# An antibody Fv against a MoaD/ThiS family protein

The target, a MoaD/ThiS family protein from Streptosporangiales: MTTFRVSGALLRFTDFQPRLRVADGTVQSAIDELVGRYPGMAEVLYDRNGRLRRTHRFALNGELLTGRFLHLEVGSDDQIDILLAVSGG

The starting Fv, with VH and VL each numbered sequentially: VH: DVKLVESGGGLVKLGGSLKLSCAASGFTFSDHTMSWVRQTPEKRLELVAVIEGEFGPTYYPDTVKGRFTISRDNAQNTLYLQMSSLKSEDTALYYCARIDGSFTDYFDYWGQGTTLTVSS VL: DVVMTQTPLSLPVSLGDQASISCRSSQSLVDDDGINLLHWYLQKPGQSPKLLIYKASNRFSGVPDRFSGSGSGTDFTLKISRVEAEDLGVYFCSQGLIVDVTFGGGTKLEIK

Here is the predicted structure of the unmutated complex.
Amino acid sequence: MTTFRVSGALLRFTDFQPRLRVADGTVQSAIDELVGRYPGMAEVLYDRNGRLRRTHRFALNGELLTGRFLHLEVGSDDQIDILLAVSGG
Amino acid sequence: DVKLVESGGGLVKLGGSLKLSCAASGFTFSDHTMSWVRQTPEKRLELVAVIEGEFGPTYYPDTVKGRFTISRDNAQNTLYLQMSSLKSEDTALYYCARIDGSFTDYFDYWGQGTTLTVSS
Amino acid sequence: DVVMTQTPLSLPVSLGDQASISCRSSQSLVDDDGINLLHWYLQKPGQSPKLLIYKASNRFSGVPDRFSGSGSGTDFTLKISRVEAEDLGVYFCSQGLIVDVTFGGGTKLEIK
């Protein structure tokens, strides 16, 4: 099982669960499972074209992900963080 | 007033180590993404490292990944850069810089910089 | 990586002239909301860089209105309507589209 850690600002979309376990796979399959379990996350994470919004950043094991990261493999000891922009805008 | 003050620069041998510090004031430090940016002797600007406020995830370009560690102490309003396995290419003026928290990644405030010189 | 290319490398001017500096990116810097994530900095002699223009066209606090930014996608321009002595230095563009921020090589604005 791969672990998601969600930003405090996103907790209302995960029934206030800060950590969520999903099947191993890819970053994309992990997000798909999260959205399937919590459909309200789809509108938060995706734009009208089905692409991930820039208002969020993803990290894998404490490393910020850039470029094309959805294909990256994730396993049982991996953690994906979802972060929102907090202030400064 | 936002203020960033770097320290810890100096002369270091090839393969050596040095830790830089940046004291921050005038804003809520823990709310902001922080970074190190360096300016080479050729005057080019290069991102060195980024650290987020929430959870503390980091980013490193390949040129320093595995050799440099960015960290922060939010209670002391201090940013750090631990550098190791130093190469001649690491000779530069190192700036502490604040990134806008909206993930549009511009450096709105910079310190004065601290110089690292790597000698053979 | 997003490659940023500035032209010219050196721009000699007389005080009072208009100046124009170009920045090109290897890929589009526009986000889904139409915001161009291109930024400009000025480094005056002996100083650290300072933010000038953010998101292509927004002047940062304290920046005079003789500075203006324009462009979209991959092609961006910084204009100074009437160059003053305090405007001399090196201008850098950067992209903020990805966390791996990259800078242009700089344009030195100097007196003829």

All structures and changes in binding described here are predicted, and none is measured.

## The heavy-chain loops and the target's strands

The binder is altered by VH D31P, F55I and D100K. Its predicted grip on the target is thereby loosened. In the starting design, VH Phe55 of CDR-H2 lies against target Arg5, Val6, Ser7, Asp81 and Leu83. Isoleucine only grazes Arg5 and Ser7, and neighboring VH Glu54 loses its hydrogen bonds to target Ser7 and the Gly8 backbone. VH Pro31 gives up a faint contact, while VH Lys100 gains a hydrogen bond to the backbone of target Gly89. The lost aromatic surface is a plausible cause, though it is not tested alone.

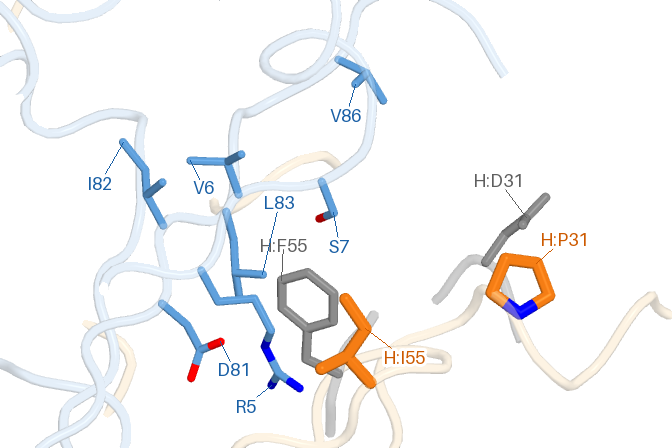
VH F55I and D31P with target Arg5, Ser7, Leu83 and Val86; old side chains are gray, new ones orange and target residues blue. The close-ups each come from a single predicted structure, whose polar contacts are dashed; a bond that most other predictions lack is treated as absent in the text.

With VH Y59L and F103W, the modelled interface is worse than that of the template, the best design so far. VH Leu59 keeps the tyrosine's contact with target Leu64 and adds Thr66. In CDR-H3, VH Phe103 touches target residues 55–57 and 83–85, whereas tryptophan retains only Arg57 and Ala85, with a backbone hydrogen bond to the former. VH Glu52 also loses its salt bridge to target Arg57. The larger ring may fit this site less well.

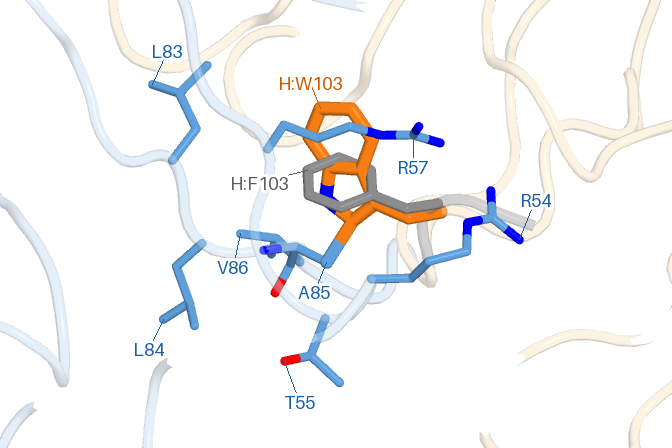
VH F103W with target Thr55, Arg57, Leu83 and Ala85.

The VH P57F and D105N variant loses much of its predicted affinity. In the template, VH Pro57 nestles against target Ala59, Gly62, Leu64 and Leu83, and VH Asp105 pairs with target Arg57. The variant cannot be placed reliably on the target, so its contacts are unknown. Crowding by phenylalanine is one possible explanation.

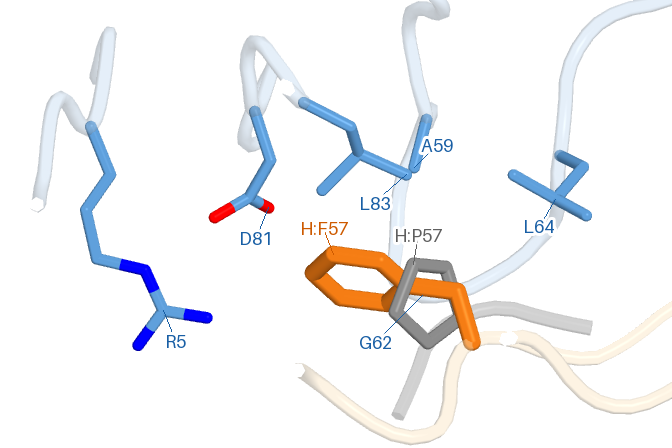
VH P57F with target Ala59, Gly62, Leu64 and Leu83.

Substituting VH E52F and D105F greatly loosens the computed grip. Both original carboxylates form salt bridges with target Arg57, and VH Glu52 also touches target Leu64. Again no trustworthy binding arrangement emerges, leaving the effects of added bulk and lost charge unresolved.

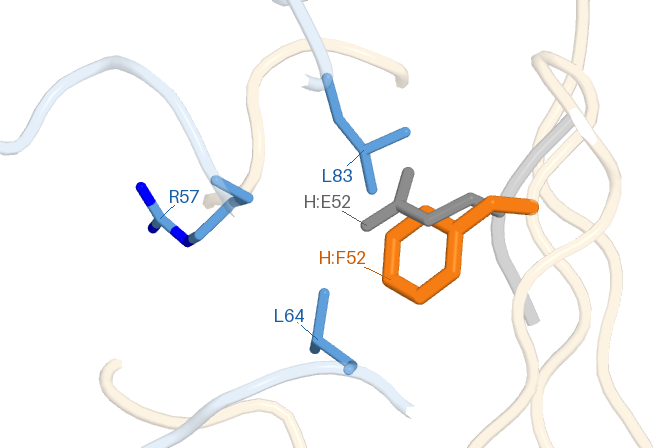
VH E52F with target Arg57, Leu64 and Leu83.

For VH D31T, E54T and F55E, the predicted interface is poorer than the template's. Neither threonine holds a steady contact, so the hydrogen bonds from VH Glu54 to target Ser7 and Gly8 disappear. VH Glu55 trades the ring's broad packing for a salt bridge to target Arg5, and VL Asp33 gains another to target Arg53. These exposed ion pairs apparently cannot repay the losses.

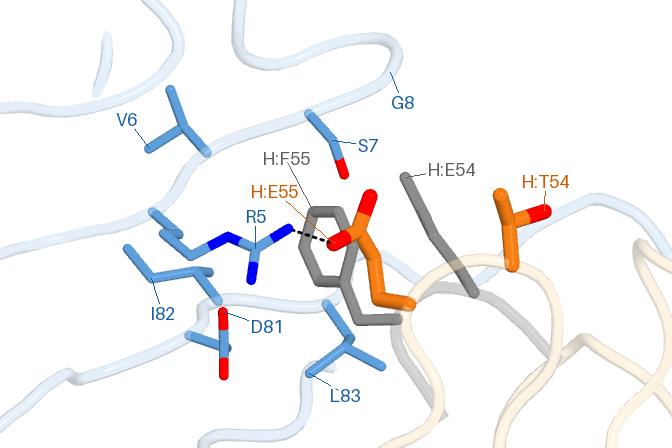
VH F55E and E54T with target Arg5, Ser7, Gly8 and Leu83.

## The target's tail and central loops

The variant carrying VH G101N with VL D32E and I98D gains greatly in predicted affinity and becomes the template. VH Gly101 only brushes the target's C-terminal tail, but asparagine rests on target Val86 and forms a backbone-to-backbone hydrogen bond with it. In CDR-L3, VL Ile98 has no steady partner, whereas aspartate lies against target Thr66 and hydrogen-bonds to the Gly67 backbone. VL Glu32, like its predecessor, sits near the like charge of target Asp47, and VL Asp31 gains a salt bridge to target Arg54. The new polar anchors probably help, but their shares cannot be separated.

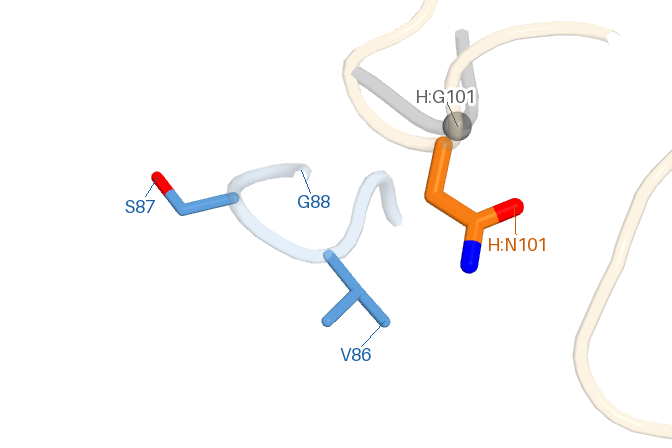
VH G101N with target Val86, Ser87 and Gly88.

The template is altered by VH F55S and D100E. Its modelled grip is thereby much weakened. Serine keeps none of the packing of VH Phe55, and VH Glu54 again lets go of target Ser7 and Gly8. VH Glu100 reaches the backbone of target Gly88, with no evident rescue. The ring may both cover the target's strands and position its neighbor.

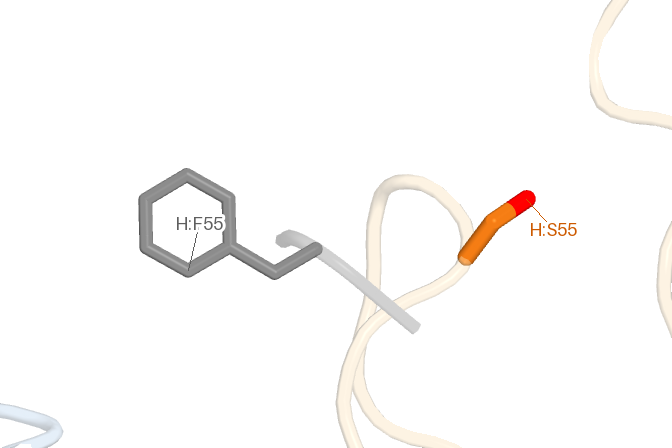
VH F55S, with the old binder laid onto the new pose and no target residue close enough to draw.

With VH F55H, N101D and F103K, the computed interface is far worse than the template's. VH His55, although aromatic, finds no steady contact, and the VH Glu54 hydrogen bonds vanish. VH Asp101 loses target Val86 and merely skims Ser87 and Gly88. VH Lys103 touches only target Arg54, abandoning the phenylalanine's wider footprint. A positive charge seems ill suited to a site flanked by arginines, although all three positions lose contacts.

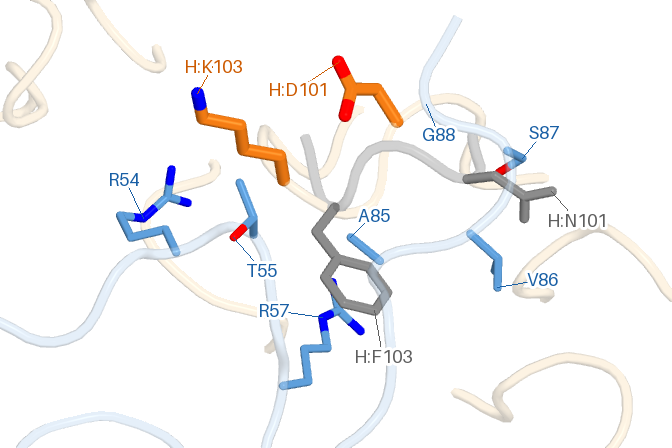
VH F103K and N101D with target Arg54, Arg57, Val86 and Ser87.

## The surface around target Arg57 and Leu64

The VH E52Y and P57H variant suffers a large loss of predicted affinity. VH Tyr52 replaces the salt bridge to target Arg57 with a hydrogen bond and still touches Leu64 and Leu83. VH His57 keeps the proline's partners and adds a hydrogen bond to target Asp81. Yet VH Glu54 detaches from target Ser7 and Gly8, suggesting that the larger side chains shift CDR-H2.

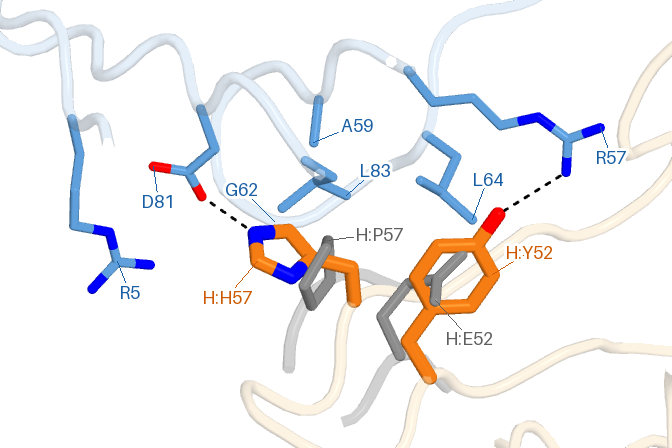
VH P57H and E52Y with target Arg57, Leu64, Asp81 and Leu83.

Introducing VH T58H and F103S with VL D98R sharply loosens the predicted grip. VH His58 preserves the backbone hydrogen bonds to target Gly62 and Leu64. VH Ser103 retains only target Thr55 from the ring's footprint, VL Arg98 loses the bond to target Gly67, and the VH Glu54 contacts go too. Lost packing and a positive charge near the target's arginines may both contribute.

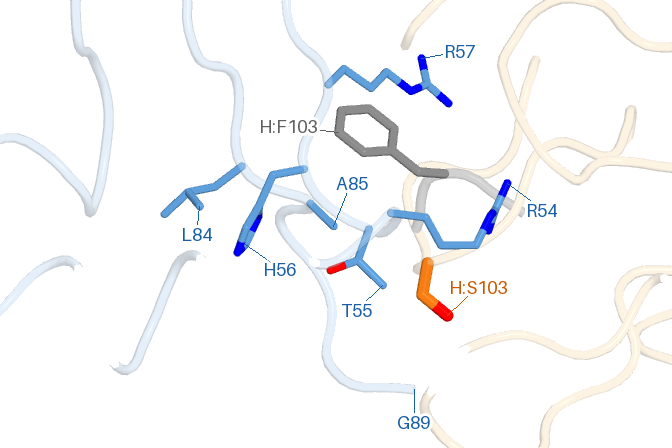
VH F103S with target Thr55, His56, Arg57 and Ala85.

For VH P57A and D100G, the modelled interface is better than the template's, and both substitutions are carried forward. VH Ala57 touches target Gly62 and Leu64 but gives up Ala59 and Leu83. Neither residue at VH position 100 has a steady contact. VH Phe103 gains packing on target Arg54, while the VH Glu52 salt bridge and the backbone bond from VH Asn101 to target Val86 are lost. These contacts do not explain the gain; the loops may simply settle with less strain.

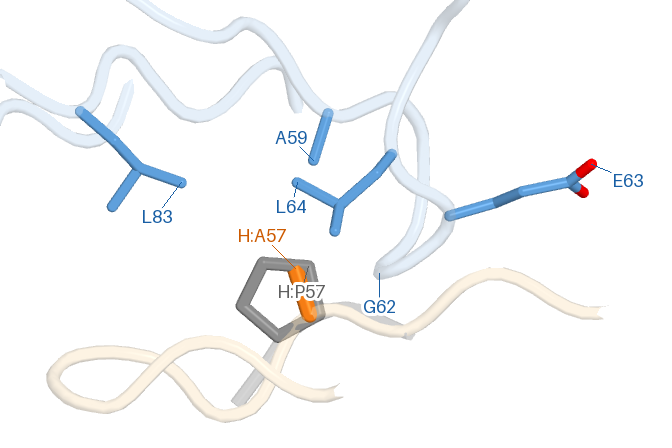
VH P57A with target Ala59, Gly62, Leu64 and Leu83.

The VH Y59M and T104W variant keeps roughly the same predicted affinity and is not adopted. VH Thr104 only grazes target Arg57, whereas tryptophan spreads over Arg57, Leu64, Leu83 and Ala85 and hydrogen-bonds to the Ala85 backbone. Meanwhile VH Met59 keeps target Leu64 but loses Thr66, and the VH Asp105 salt bridge breaks. Covering more surface brings no net benefit here.

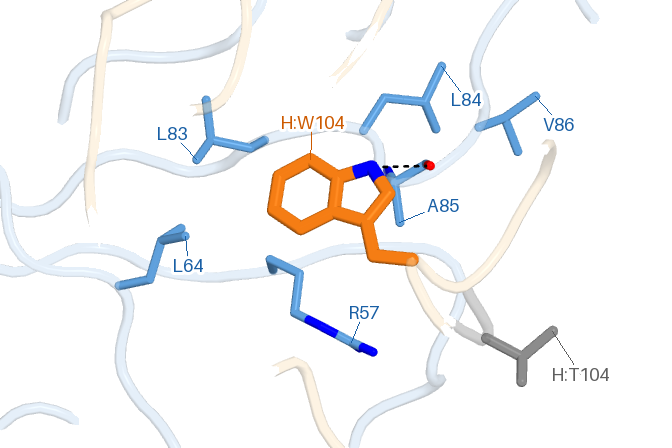
VH T104W, with the old binder laid onto the new pose, and target Arg57, Leu64, Leu83 and Ala85.

The binder is altered by VH D105P alone. Its predicted grip is thereby tightened, and this variant becomes the template. Proline gives up the salt bridge to target Arg57 and scarcely touches that residue, while VH Asn101 gains hydrogen bonds to the side chain and backbone of target Ser87. The ion pair is therefore dispensable in this setting. Proline restricts backbone rotation and may hold CDR-H3 in a shape that suits the tail.

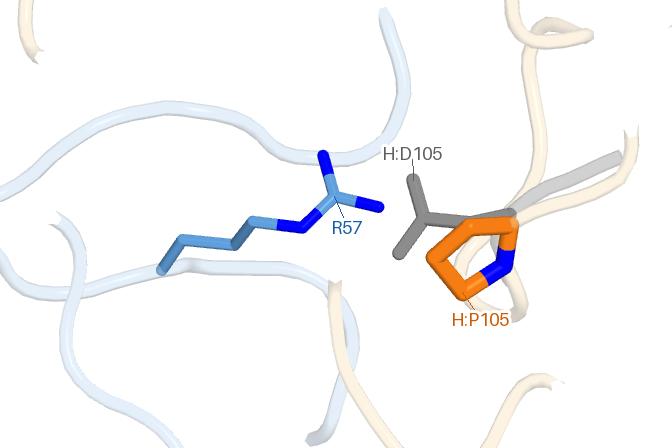
VH D105P with target Arg57.

## CDR-L3, CDR-H2 and the target's loops

With VH E54G and VL L97I and D98S, the computed interface is far worse than the template's. VH Gly54 loses all contact with target Ser7 and Gly8. VL Ile97 keeps the backbone hydrogen bond to target Arg54, but VL Ser98, though still on target Thr66, no longer bonds to Gly67. VH Asn101 also loses its bond to the backbone of target Ser87. Releasing several polar anchors together probably accounts for the drop.

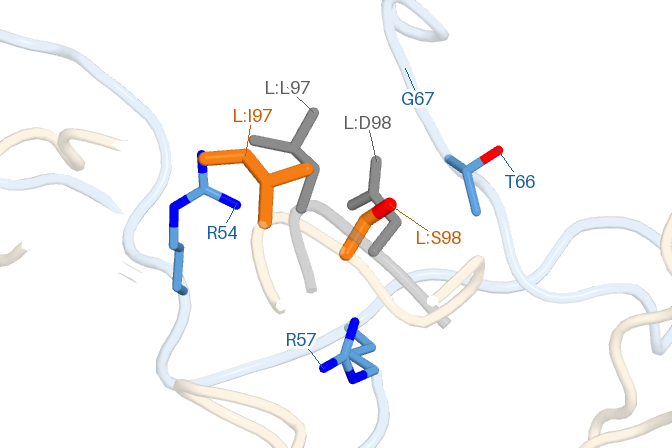
VL D98S and L97I with target Arg54, Thr66 and Gly67.

The VH T58Q variant holds its predicted affinity about level, and the template stands. Glutamine makes the same backbone-to-backbone hydrogen bonds to target Gly62 and Leu64 as threonine. Because this pairing uses main-chain atoms, the side chain appears to matter little.

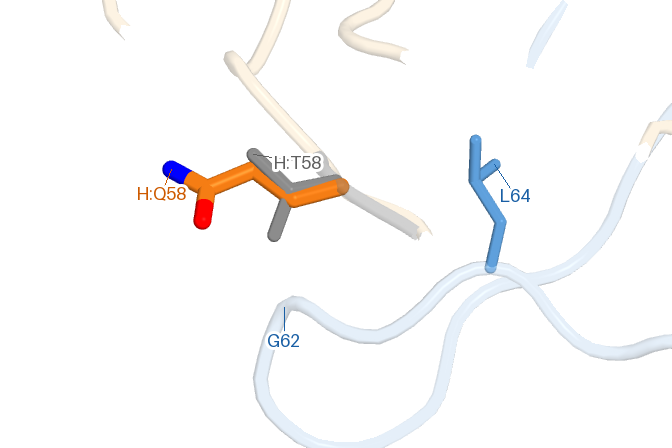
VH T58Q with target Gly62 and Leu64.

Substituting VH T33I with VL L97F and D98E loosens the modelled grip. VH Ile33 in CDR-H1 remains marginal, brushing target Arg57 and now Ala85, and VL Phe97 keeps the backbone bond to target Arg54. The longer VL Glu98 forms salt bridges with target Arg54 and Arg57 but forfeits the bond to Gly67. VH Asn101 loses its bond to the backbone of target Ser87, and VL Glu32 leaves target Arg51. The new ion pairs seem not to compensate.

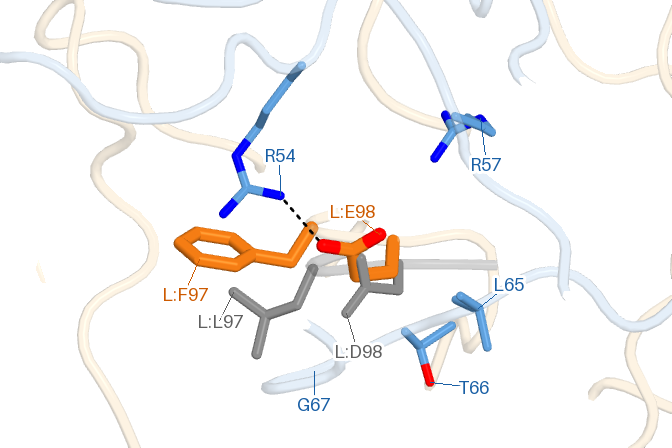
VL D98E and L97F with target Arg54, Arg57, Thr66 and Gly67.

## The assembled interface

The best design carries VH P57A, D100G, G101N and D105P with VL D32E and I98D. It is predicted to bind far better than the starting Fv, and its interface is modelled with confidence.

Its sequence: VH: DVKLVESGGGLVKLGGSLKLSCAASGFTFSDHTMSWVRQTPEKRLELVAVIEGEFGATYYPDTVKGRFTISRDNAQNTLYLQMSSLKSEDTALYYCARIGNSFTPYFDYWGQGTTLTVSS VL: DVVMTQTPLSLPVSLGDQASISCRSSQSLVDEDGINLLHWYLQKPGQSPKLLIYKASNRFSGVPDRFSGSGSGTDFTLKISRVEAEDLGVYFCSQGLDVDVTFGGGTKLEIK

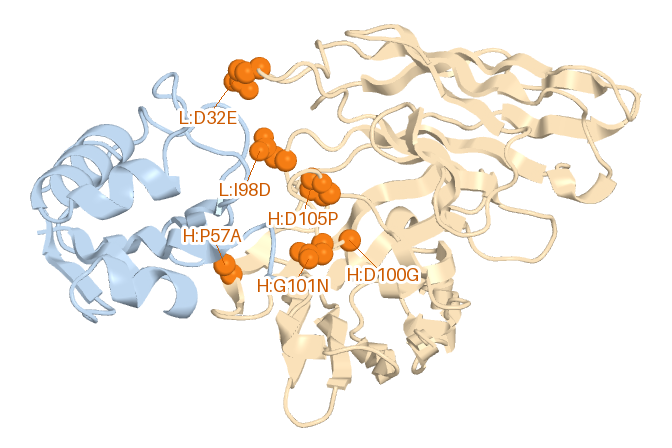
The final complex, with the target pale blue, the binder pale orange and side chains that differ from the start as orange spheres.

Against this target, the predictions favor a hydrophobic ring at VH 55, covering target Arg5 to Ser7, Asp81 and Leu83, beside a glutamate at VH 54 that bonds to Ser7 and Gly8. Every variant that loses those bonds fares worse. They also favor a compact residue at VH 57 and backbone pairing from VH 58 to target Gly62 and Leu64, with VH Tyr59 resting alongside.

In CDR-H3, the preferred combination is glycine at VH 100, asparagine at 101 against target Val86 and Ser87, phenylalanine at 103 near target Arg54, and proline at 105. In CDR-L3, aspartate at VL 98 suits target Thr66 and the Gly67 backbone, while VL 97 holds target Arg54 through its main chain.

The predictions disfavor bulky rings at VH 52 and 57, replacing either VH Phe55 or Phe103, and positive charge at VH 103 or VL 98, although these lessons come from combined substitutions. Extra salt bridges to the target's arginines are not a reliable gain when they come at the cost of close packing or hydrogen bonds to its backbone.